An arginine on one of the target's strands stands out at this site: in the starting complex, it meets both aromatic and acidic side chains from the binder's CDR1 loop. The target is a WYL domain-containing protein from Bacillaceae, possibly a single domain of it, and the binder is a 124-residue nanobody. All structures and binding effects here are computed, not measured in a laboratory.

Target sequence: MNDLLRSMREQIPIDIIYVSNKNIFTKRRILVKSMGEQLIRAYCFNRKLYRTFKKEQILSTQLVYQSQRSS

Starting nanobody: QVQLVESGGGLVQAGGSLTLSCVASGRTFFLDVMGWFRQAPGKEREFVAAIDVGDGTTNYADSVKGRFTISRDDAKNTVYLQMNSLKPEETAVYYCAAGFNDDVDPSPSDYDYWGQGTQVTVSS

In silico complex, binder last:
């Protein structure tokens, strides 16, 4: 969960694995905009929309650093 | 954390019209979808219509397409169901539902919040 907070504070995109209520697993690239106790509101690059994710349904996180220095 | 309150139900003659309203209150900032379900006596709860809060995409049960219209007032956190050409078999308790959903889904399991329901009675 520290990665989600870092995504929000530093505006770094984060890849998550998310399980739906129907047990469908998806990889989402998101940019966290705000956090509640159990929920996050994020821009979802896959949907090009703001969406809400339940923290308990986020199975993994990986910050997307722009390693990205064009070399 | 989110409360949904339906209104606008009542008694109407077959062929008539009603508009239902659902007002969301509380922590509504997080909601992605709102919709309507109904349950007639002795039957299972069935999907009626839903609307995506983000892009306005709608979904309707086949039985109501062309007669019912779902709409939303963003400023009031209110969803409306305009019901035209009502049939007696549409007599039911109508429930507002809301959730955090990628799609406007007919499954009740994708909705986290539910209202108490409003009765619609269509007399012949």
């Amino acid at each position: 969960m520290n990665d989600l907070l870092r995504s929000m504070r530093e505006q770094i995109p984060i890849d998550i694995i998310y399980v739906s209520n129907k047990n469908i697993f998806t990889k989402r690239r998101i940019l966290v905009k705000s956090m509640g106790e159990q929920l996050i509101r994020a821009y979802c690059f896959n949907r090009k929309l703001y969406r809400t994710f339940k923290k308990e349904q986020i199975l993994s996180t990986q910050l997307v650093y722009q390693s990205q220095r064009s070399s | 954390q989110v409360q949904l309150v339906e209104s606008g139900g009542g008694l109407v003659q077959a062929g008539g019209s009603l508009t239902l309203s659902c007002v969301a209150s509380g922590r509504t900032f997080f909601l992605d979808v709102m919709g309507w379900f109904r349950q007639a006596p002795g039957k299972e709860r069935e999907f009626v219509a839903a609307i995506d809060v983000g892009d306005g995409t709608t979904n309707y049960a086949d039985s109501v397409k062309g007669r019912f219209t779902i709409s939303r007032d963003d400023a009031k956190n209110t969803v409306y169901l305009q019901m035209n050409s009502l049939k007696p078999e549409e007599t039911a308790v109508y429930y507002c539902a809301a959730g955090f959903n990628d799609d406007v889904d007919p499954s009740p399991s994708d909705y986290d919040y539910w209202g108490q329901g409003t009765q619609v009675t269509v007399s012949s």

Numbering is sequential along each chain, rather than following an antibody scheme. Every change is in the binder, and each candidate is compared with the template, the best design so far.

## Candidate 1

Problem: Assume Phe29Glu is introduced. Is binding predicted to drop?

Solution: No, it is predicted to rise. The CDR1 phenylalanine rests against target Arg41, whereas glutamate only grazes it, and binder Asp102 loses its salt bridge to target Arg51. An acid may suit this basic surface, but the contacts do not explain the gain. This becomes the template.

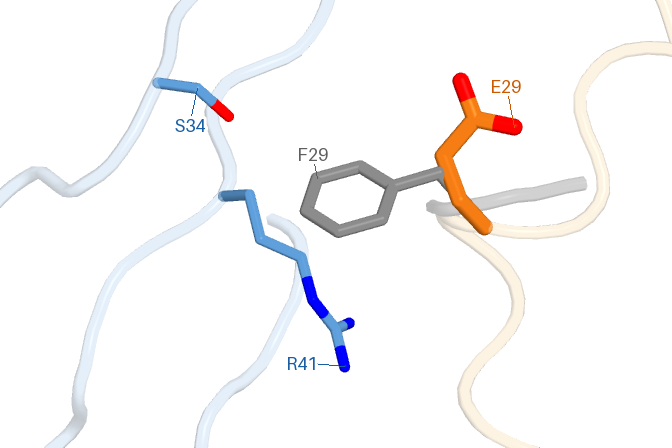
Phe29Glu near target Ser34 and Arg41, with the old side chain gray, the new one orange and target residues blue. Dashes in these pictures mark polar contacts in a single prediction; the text goes by what most predictions agree on, which may be fewer bonds.

## Candidate 2

Problem: Compare Phe30Trp/Phe100Tyr with the template: which is predicted to bind more tightly?

Solution: The variant is. In CDR1, Phe30 packs against target Leu39, Arg41 and Thr52. Tryptophan spreads across target Ser34, Met35, Leu39, Ile40 and Arg41, and adds a backbone hydrogen bond to Arg41. In CDR3, Tyr100 stays against target Leu39 and Thr52 but leaves Lys54. The broader indole plausibly helps, although this pair cannot separate the effects. Both changes are carried forward.

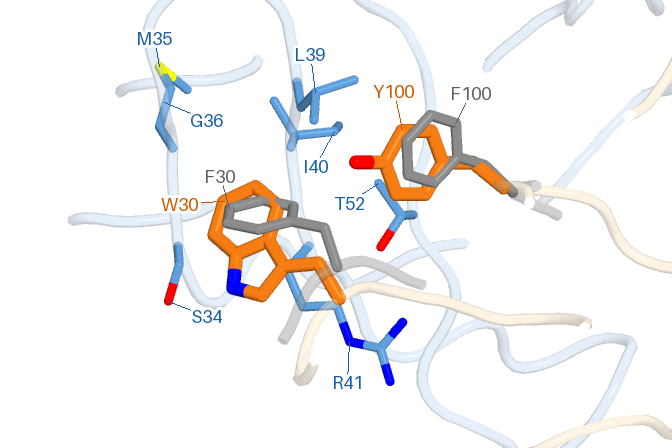
Phe30Trp/Phe100Tyr with target Ser34, Met35, Leu39, Ile40, Arg41 and Thr52.

## Candidate 3

Problem: Is binding gained or reduced with Asn101Ala?

Solution: Neither; predicted binding is unchanged. This CDR3 residue hydrogen-bonds to target Arg51 through the backbone, which alanine can do too. The template keeps Asn101.

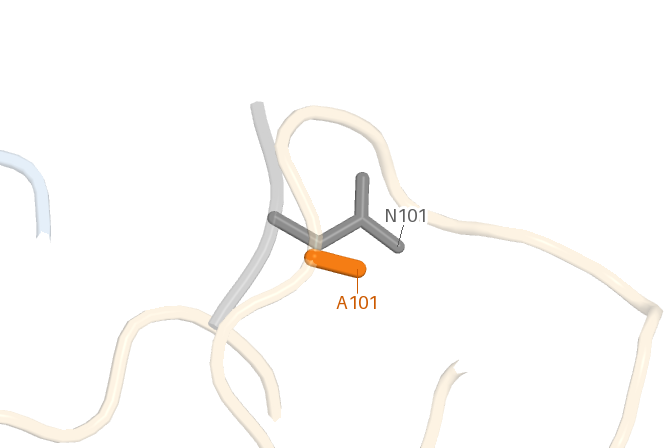
Asn101Ala, with no target residue close enough to draw.

## Candidate 4

Problem: Indicate whether Trp30Phe raises, lowers or preserves binding.

Solution: It lowers predicted binding. Phenylalanine keeps the backbone hydrogen bonds to target Arg41 and Thr52 but no longer reaches Ser34 and Met35. Because binder Tyr100 stays in place, this reversal isolates position 30 and suggests that the larger ring's extra coverage matters. Trp30 stays.

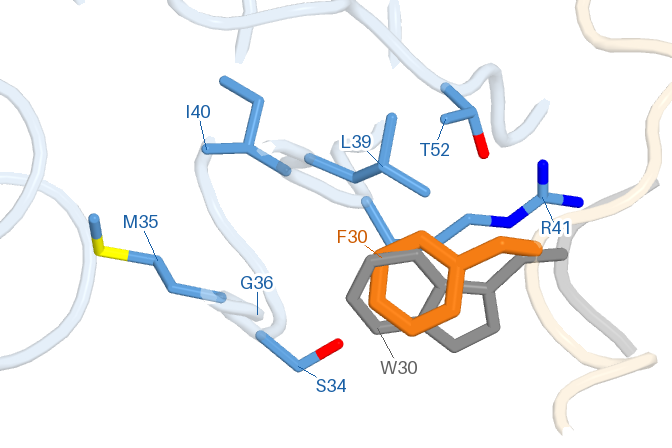
Trp30Phe with target Ser34, Met35, Leu39, Ile40, Arg41 and Thr52.

## Candidate 5

Problem: Is Trp30Arg/Tyr100Ser worth making?

Solution: Probably not; binding is predicted to fall sharply. The template's rings both lie against target Leu39, with the tryptophan extending to Ser34 and Met35. The variant cannot be placed reliably on the target, so its contacts are unknown. Losing both aromatic surfaces is a likely cause, and neither change is kept.

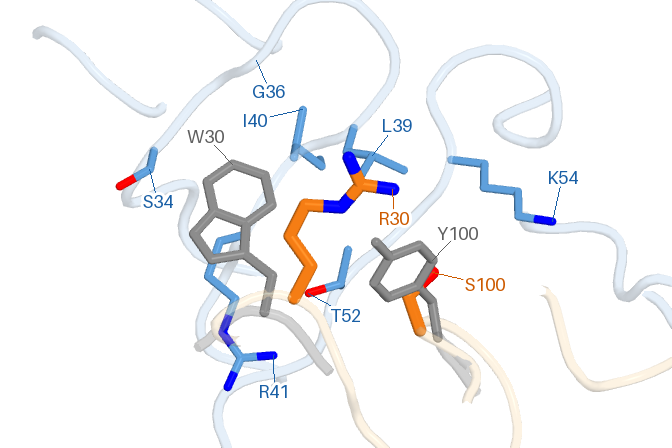
Trp30Arg/Tyr100Ser laid onto the template's pose, with target Ser34, Leu39, Arg41, Thr52 and Lys54.

## Candidate 6

Problem: Suppose Leu31Ile is introduced. Is binding expected to drop?

Solution: No, it is expected to stay level. This CDR1 leucine only brushes target Arg41, and isoleucine makes no lasting contact, so the side chain's branching seems to matter little. Binder Asn101 gains a hydrogen bond to target Arg28 without evident benefit. Leu31 remains.

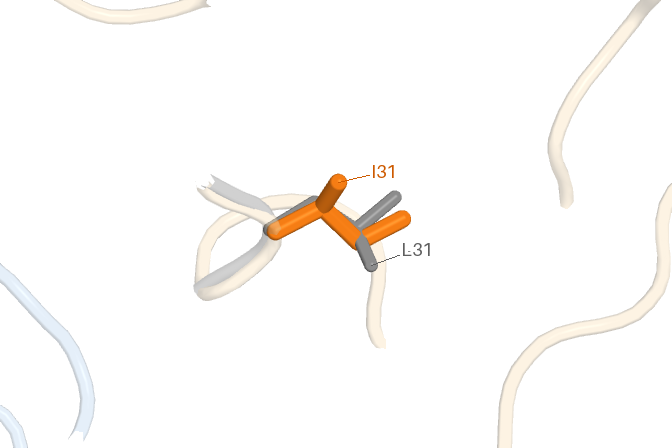
Leu31Ile, with no target residue near enough to show.

## Candidate 7

Problem: Which binds more tightly, Asn101Ala/Ser107Asp or the template?

Solution: Neither; they are predicted to be equivalent. In CDR3, position 101 goes from a backbone hydrogen bond with target Arg51 to a glancing contact, while position 107 goes from skimming target Lys22 to resting against it. Binder Asp102 also settles against target Arg47. These small shifts may offset one another, and the template stands.

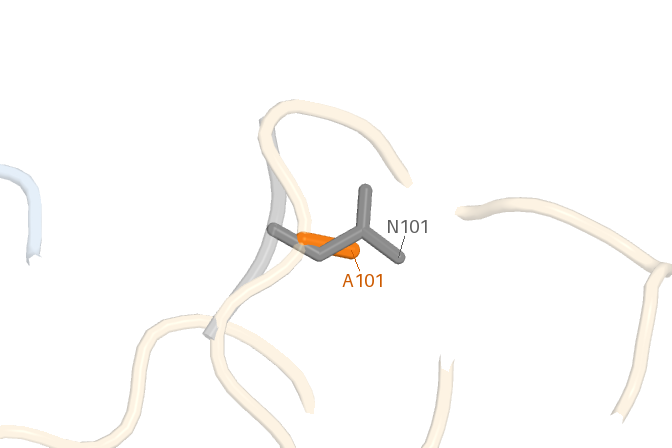
The Asn101Ala change of this pair, with no target residue within drawing range.

## Candidate 8

Problem: Is binding gained or reduced with Asp32Thr/Asp112Ser?

Solution: Greatly reduced, the prediction says. In the template, CDR1 Asp32 forms salt bridges with target Arg41 and Arg51 and a hydrogen bond to the backbone of target Thr52. CDR3 Asp112 pairs with target Lys54. The variant has no dependable modelled position. Removing both acids plausibly weakens the match to this basic site, but neither change can be blamed alone. Both aspartates stay.

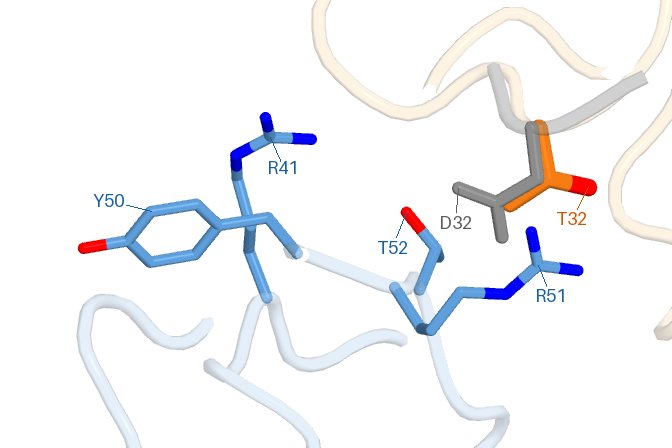
The Asp32Thr change of this pair, with target Arg41, Tyr50, Arg51 and Thr52.

## Candidate 9

Problem: Does Glu29Gln/Trp30Arg raise, lower or preserve binding?

Solution: It lowers predicted binding by a wide margin. Position 29 remains at the fringe of target Arg41. Binder Arg30 keeps the backbone hydrogen bonds and leans on target Thr52, but gives up the tryptophan's whole packing patch. Elsewhere, binder Asp102 trades a backbone hydrogen bond to target Arg51 for contact with Arg47. Lost packing and a more positive loop facing a basic surface probably both hurt. The pair is dropped.

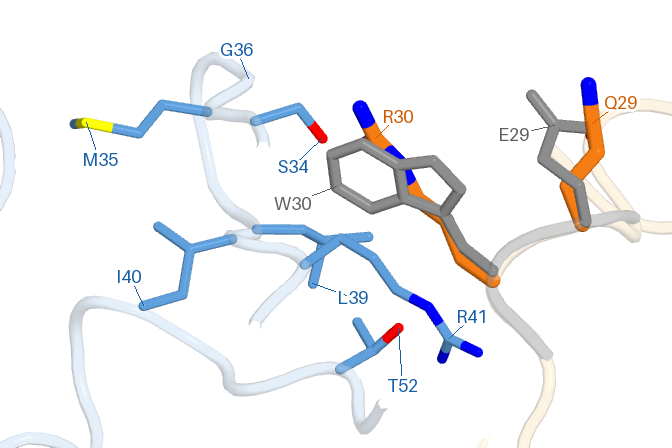
Glu29Gln/Trp30Arg with target Ser34, Met35, Leu39, Ile40, Arg41 and Thr52.

## Candidate 10

Problem: Consider Trp30Phe/Asp32Asn for the binder. Is it worthwhile?

Solution: Probably not; weaker binding is predicted. Phe30 packs only against target Arg41 and Thr52 and lacks the backbone hydrogen bond to Arg41. Neutral Asn32 loses the salt bridges but still bonds to the backbone of target Thr52, while binder Tyr100 picks up target Lys54. Since Trp30Phe is unfavorable alone, the decline need not come from Asp32Asn. Neither is kept.

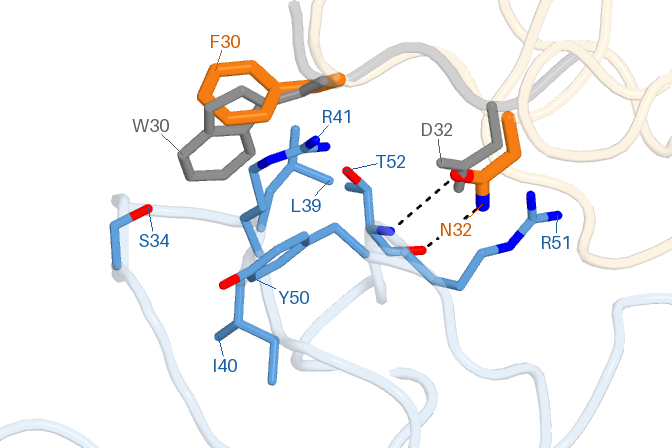
Trp30Phe/Asp32Asn with target Ser34, Leu39, Arg41, Arg51 and Thr52.

## Candidate 11

Problem: Assume Asp103Gln is made. Is binding predicted to fall?

Solution: No, it is predicted to hold steady. Either side chain at this CDR3 position makes only marginal contact with target Arg47, which may be why the charge is dispensable here. Binder Asn101 gains a hydrogen bond to target Arg28. The template keeps Asp103.

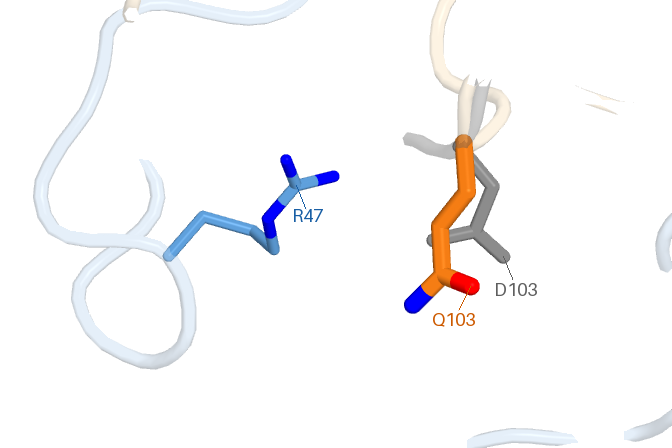
Asp103Gln beside target Arg47.

## Candidate 12

Problem: Set Asp32Asn/Asp52Glu against the template: which binds more tightly?

Solution: Neither; their computed binding is about the same. Asn32 gives up the salt bridges to target Arg41 and Arg51, yet still packs against Arg51 and bonds to the Thr52 backbone. In CDR2, Glu52 preserves the aspartate's salt bridges to target Arg47 and Arg51. Binder Trp30 loses its backbone bond to target Arg41, and binder Tyr100 gains contact with target Lys54. The charge at position 32 thus appears replaceable, at least alongside Glu52. The template is unchanged.

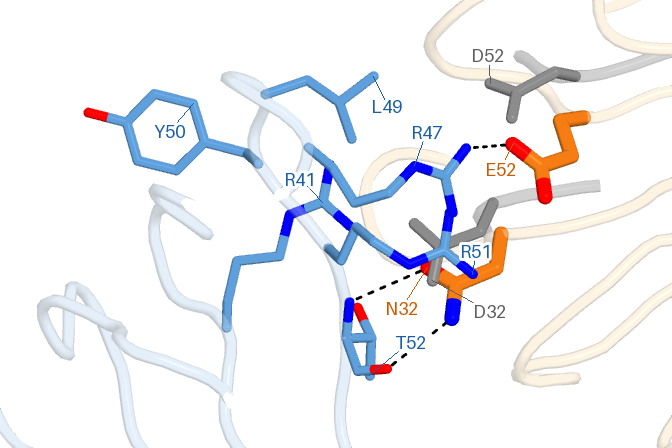
Asp32Asn/Asp52Glu with target Arg41, Arg47, Arg51 and Thr52.

## Candidate 13

Problem: Is binding gained or reduced with Val53Leu/Asp102Ile?

Solution: Gained, according to the prediction. Position 53 in CDR2 has no persistent target contact before or after. In this template, CDR3 Asp102 offers just a backbone hydrogen bond to target Arg51, which isoleucine retains.

The differences lie elsewhere. Binder Asn101 gains a hydrogen bond to target Arg28 and a backbone-to-backbone bond with target Thr52. Binder Asp110 gains a backbone bond to target Asn21, while binder Asp55 loses its salt bridge to target Arg47. CDR3 may be seating better, though neither change can take sole credit. Both enter the template.

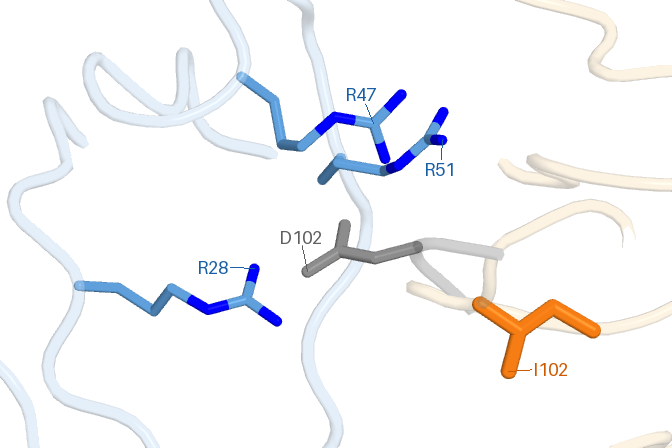
The Asp102Ile change of this pair, with target Arg28, Arg47 and Arg51.

## Candidate 14

Problem: Indicate whether Ser107Asp raises, lowers or preserves binding.

Solution: It preserves predicted binding. Serine now lies against target Lys22, and aspartate does likewise without forming a salt bridge. Placing opposite charges near each other does not ensure that they pair. Ser107 stays.

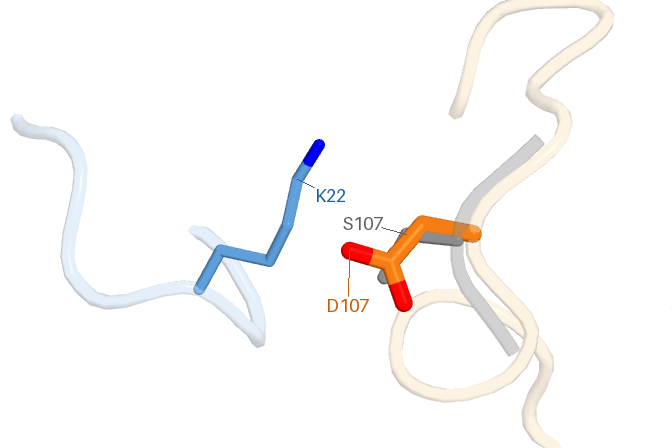
Ser107Asp beside target Lys22.

## Candidate 15

Problem: Would Asp55Asn be worth adopting?

Solution: Not for binding; no change is expected. This CDR2 aspartate no longer pairs with target Arg47 and simply rests on target Leu49, as the similarly sized asparagine does. The template keeps Asp55.

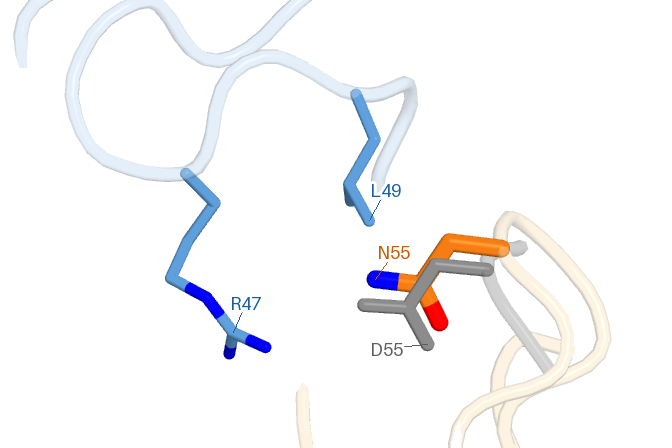
Asp55Asn with target Arg47 and Leu49.

## Candidate 16

Problem: Suppose Asn101Tyr/Ser109Trp is introduced. Is binding predicted to drop?

Solution: Yes, it is predicted to drop steeply. Asn101 bonds to target Arg28 and the Thr52 backbone and packs against target Phe53, whereas tyrosine merely grazes target Arg51 and Thr52. Further along CDR3, Ser109 skims target Asn21 and Lys22. Tryptophan there gains a backbone hydrogen bond to Asn21, but binder Asp110 loses its own. The added bulk may unseat the loop, with each change's share unresolved. Neither is kept.

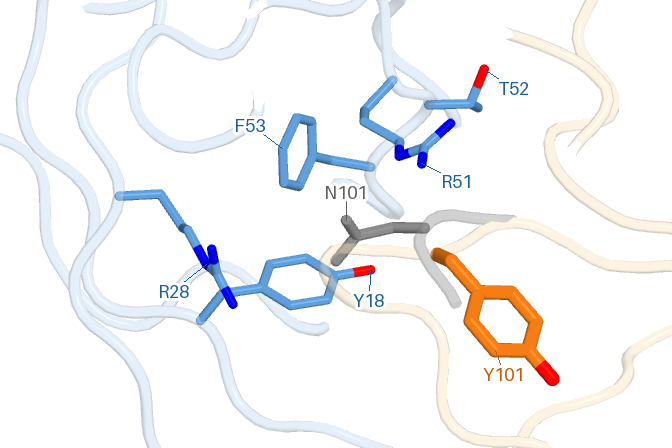
The Asn101Tyr change of this pair, with target Tyr18, Arg28, Arg51, Thr52 and Phe53.

## Candidate 17

Problem: Compare Asp32Gln with the template: which binds more tightly?

Solution: The template does, by a large predicted margin. Glutamine retains contact with target Arg51 and the Thr52 backbone but loses the salt bridges. Binder Trp30 also loses its backbone bond to target Arg41, and binder Asp52 its salt bridge to target Arg47. New contacts from binder Asn101 to target Tyr18 and Arg51 do not compensate. Since neutral asparagine is tolerated alongside Glu52, charge alone is an incomplete explanation; glutamine's extra length may disturb its neighbors. Asp32 stays.

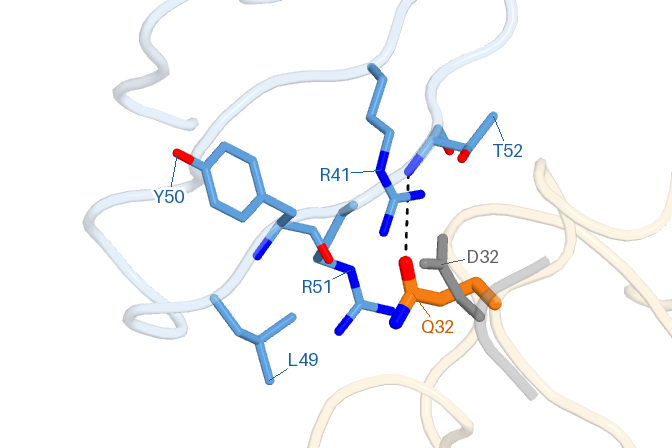
Asp32Gln with target Arg41, Leu49, Tyr50, Arg51 and Thr52.

## The resulting design

The best design is candidate 13, which carries Phe29Glu/Phe30Trp/Val53Leu/Phe100Tyr/Asp102Ile. It is predicted to bind far better than the starting nanobody, and its interface is modelled with confidence.

Final nanobody: QVQLVESGGGLVQAGGSLTLSCVASGRTEWLDVMGWFRQAPGKEREFVAAIDLGDGTTNYADSVKGRFTISRDDAKNTVYLQMNSLKPEETAVYYCAAGYNIDVDPSPSDYDYWGQGTQVTVSS

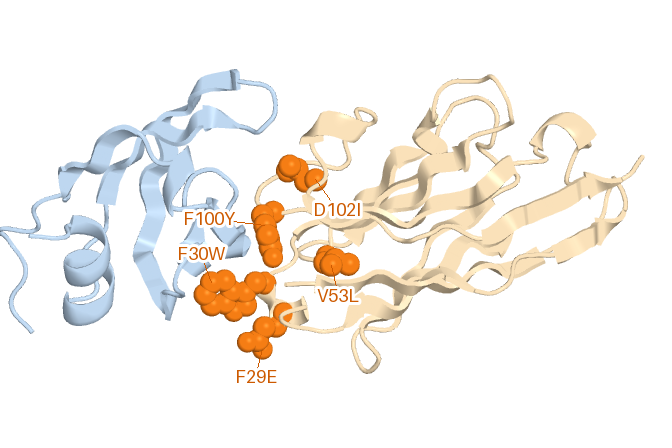
The final complex, with the target pale blue, the binder pale orange and side chains that differ from the start as orange spheres.

## What this target wants

The predictions favor a broad aromatic side chain at binder position 30, where tryptophan covers target Ser34, Met35 and Leu39 through Arg41. Binder Tyr100 adds packing against target Leu39 and Thr52, though its advantage over phenylalanine is not isolated.

Around this patch, they favor acids facing the target's basic residues. Binder Asp32 pairs with target Arg41 and Arg51, binder Asp52 with target Arg47 and Arg51, and binder Asp105 and Asp112 with target Lys22 and Lys54, respectively. Glutamate is also preferred to phenylalanine at position 29. More negative charge is not automatically better: it makes little difference at 55, 103 or 107 where tested, and Ile102 with Leu53 is favored despite removing an acid. In that setting, compact Asn101 pairs its backbone with the target strand.

The predictions argue against shrinking Trp30, and against glutamine in place of the short Asp32. They also disfavor the combinations that put arginine at 30, remove the acids at both 32 and 112, or bring large rings to both 101 and 109.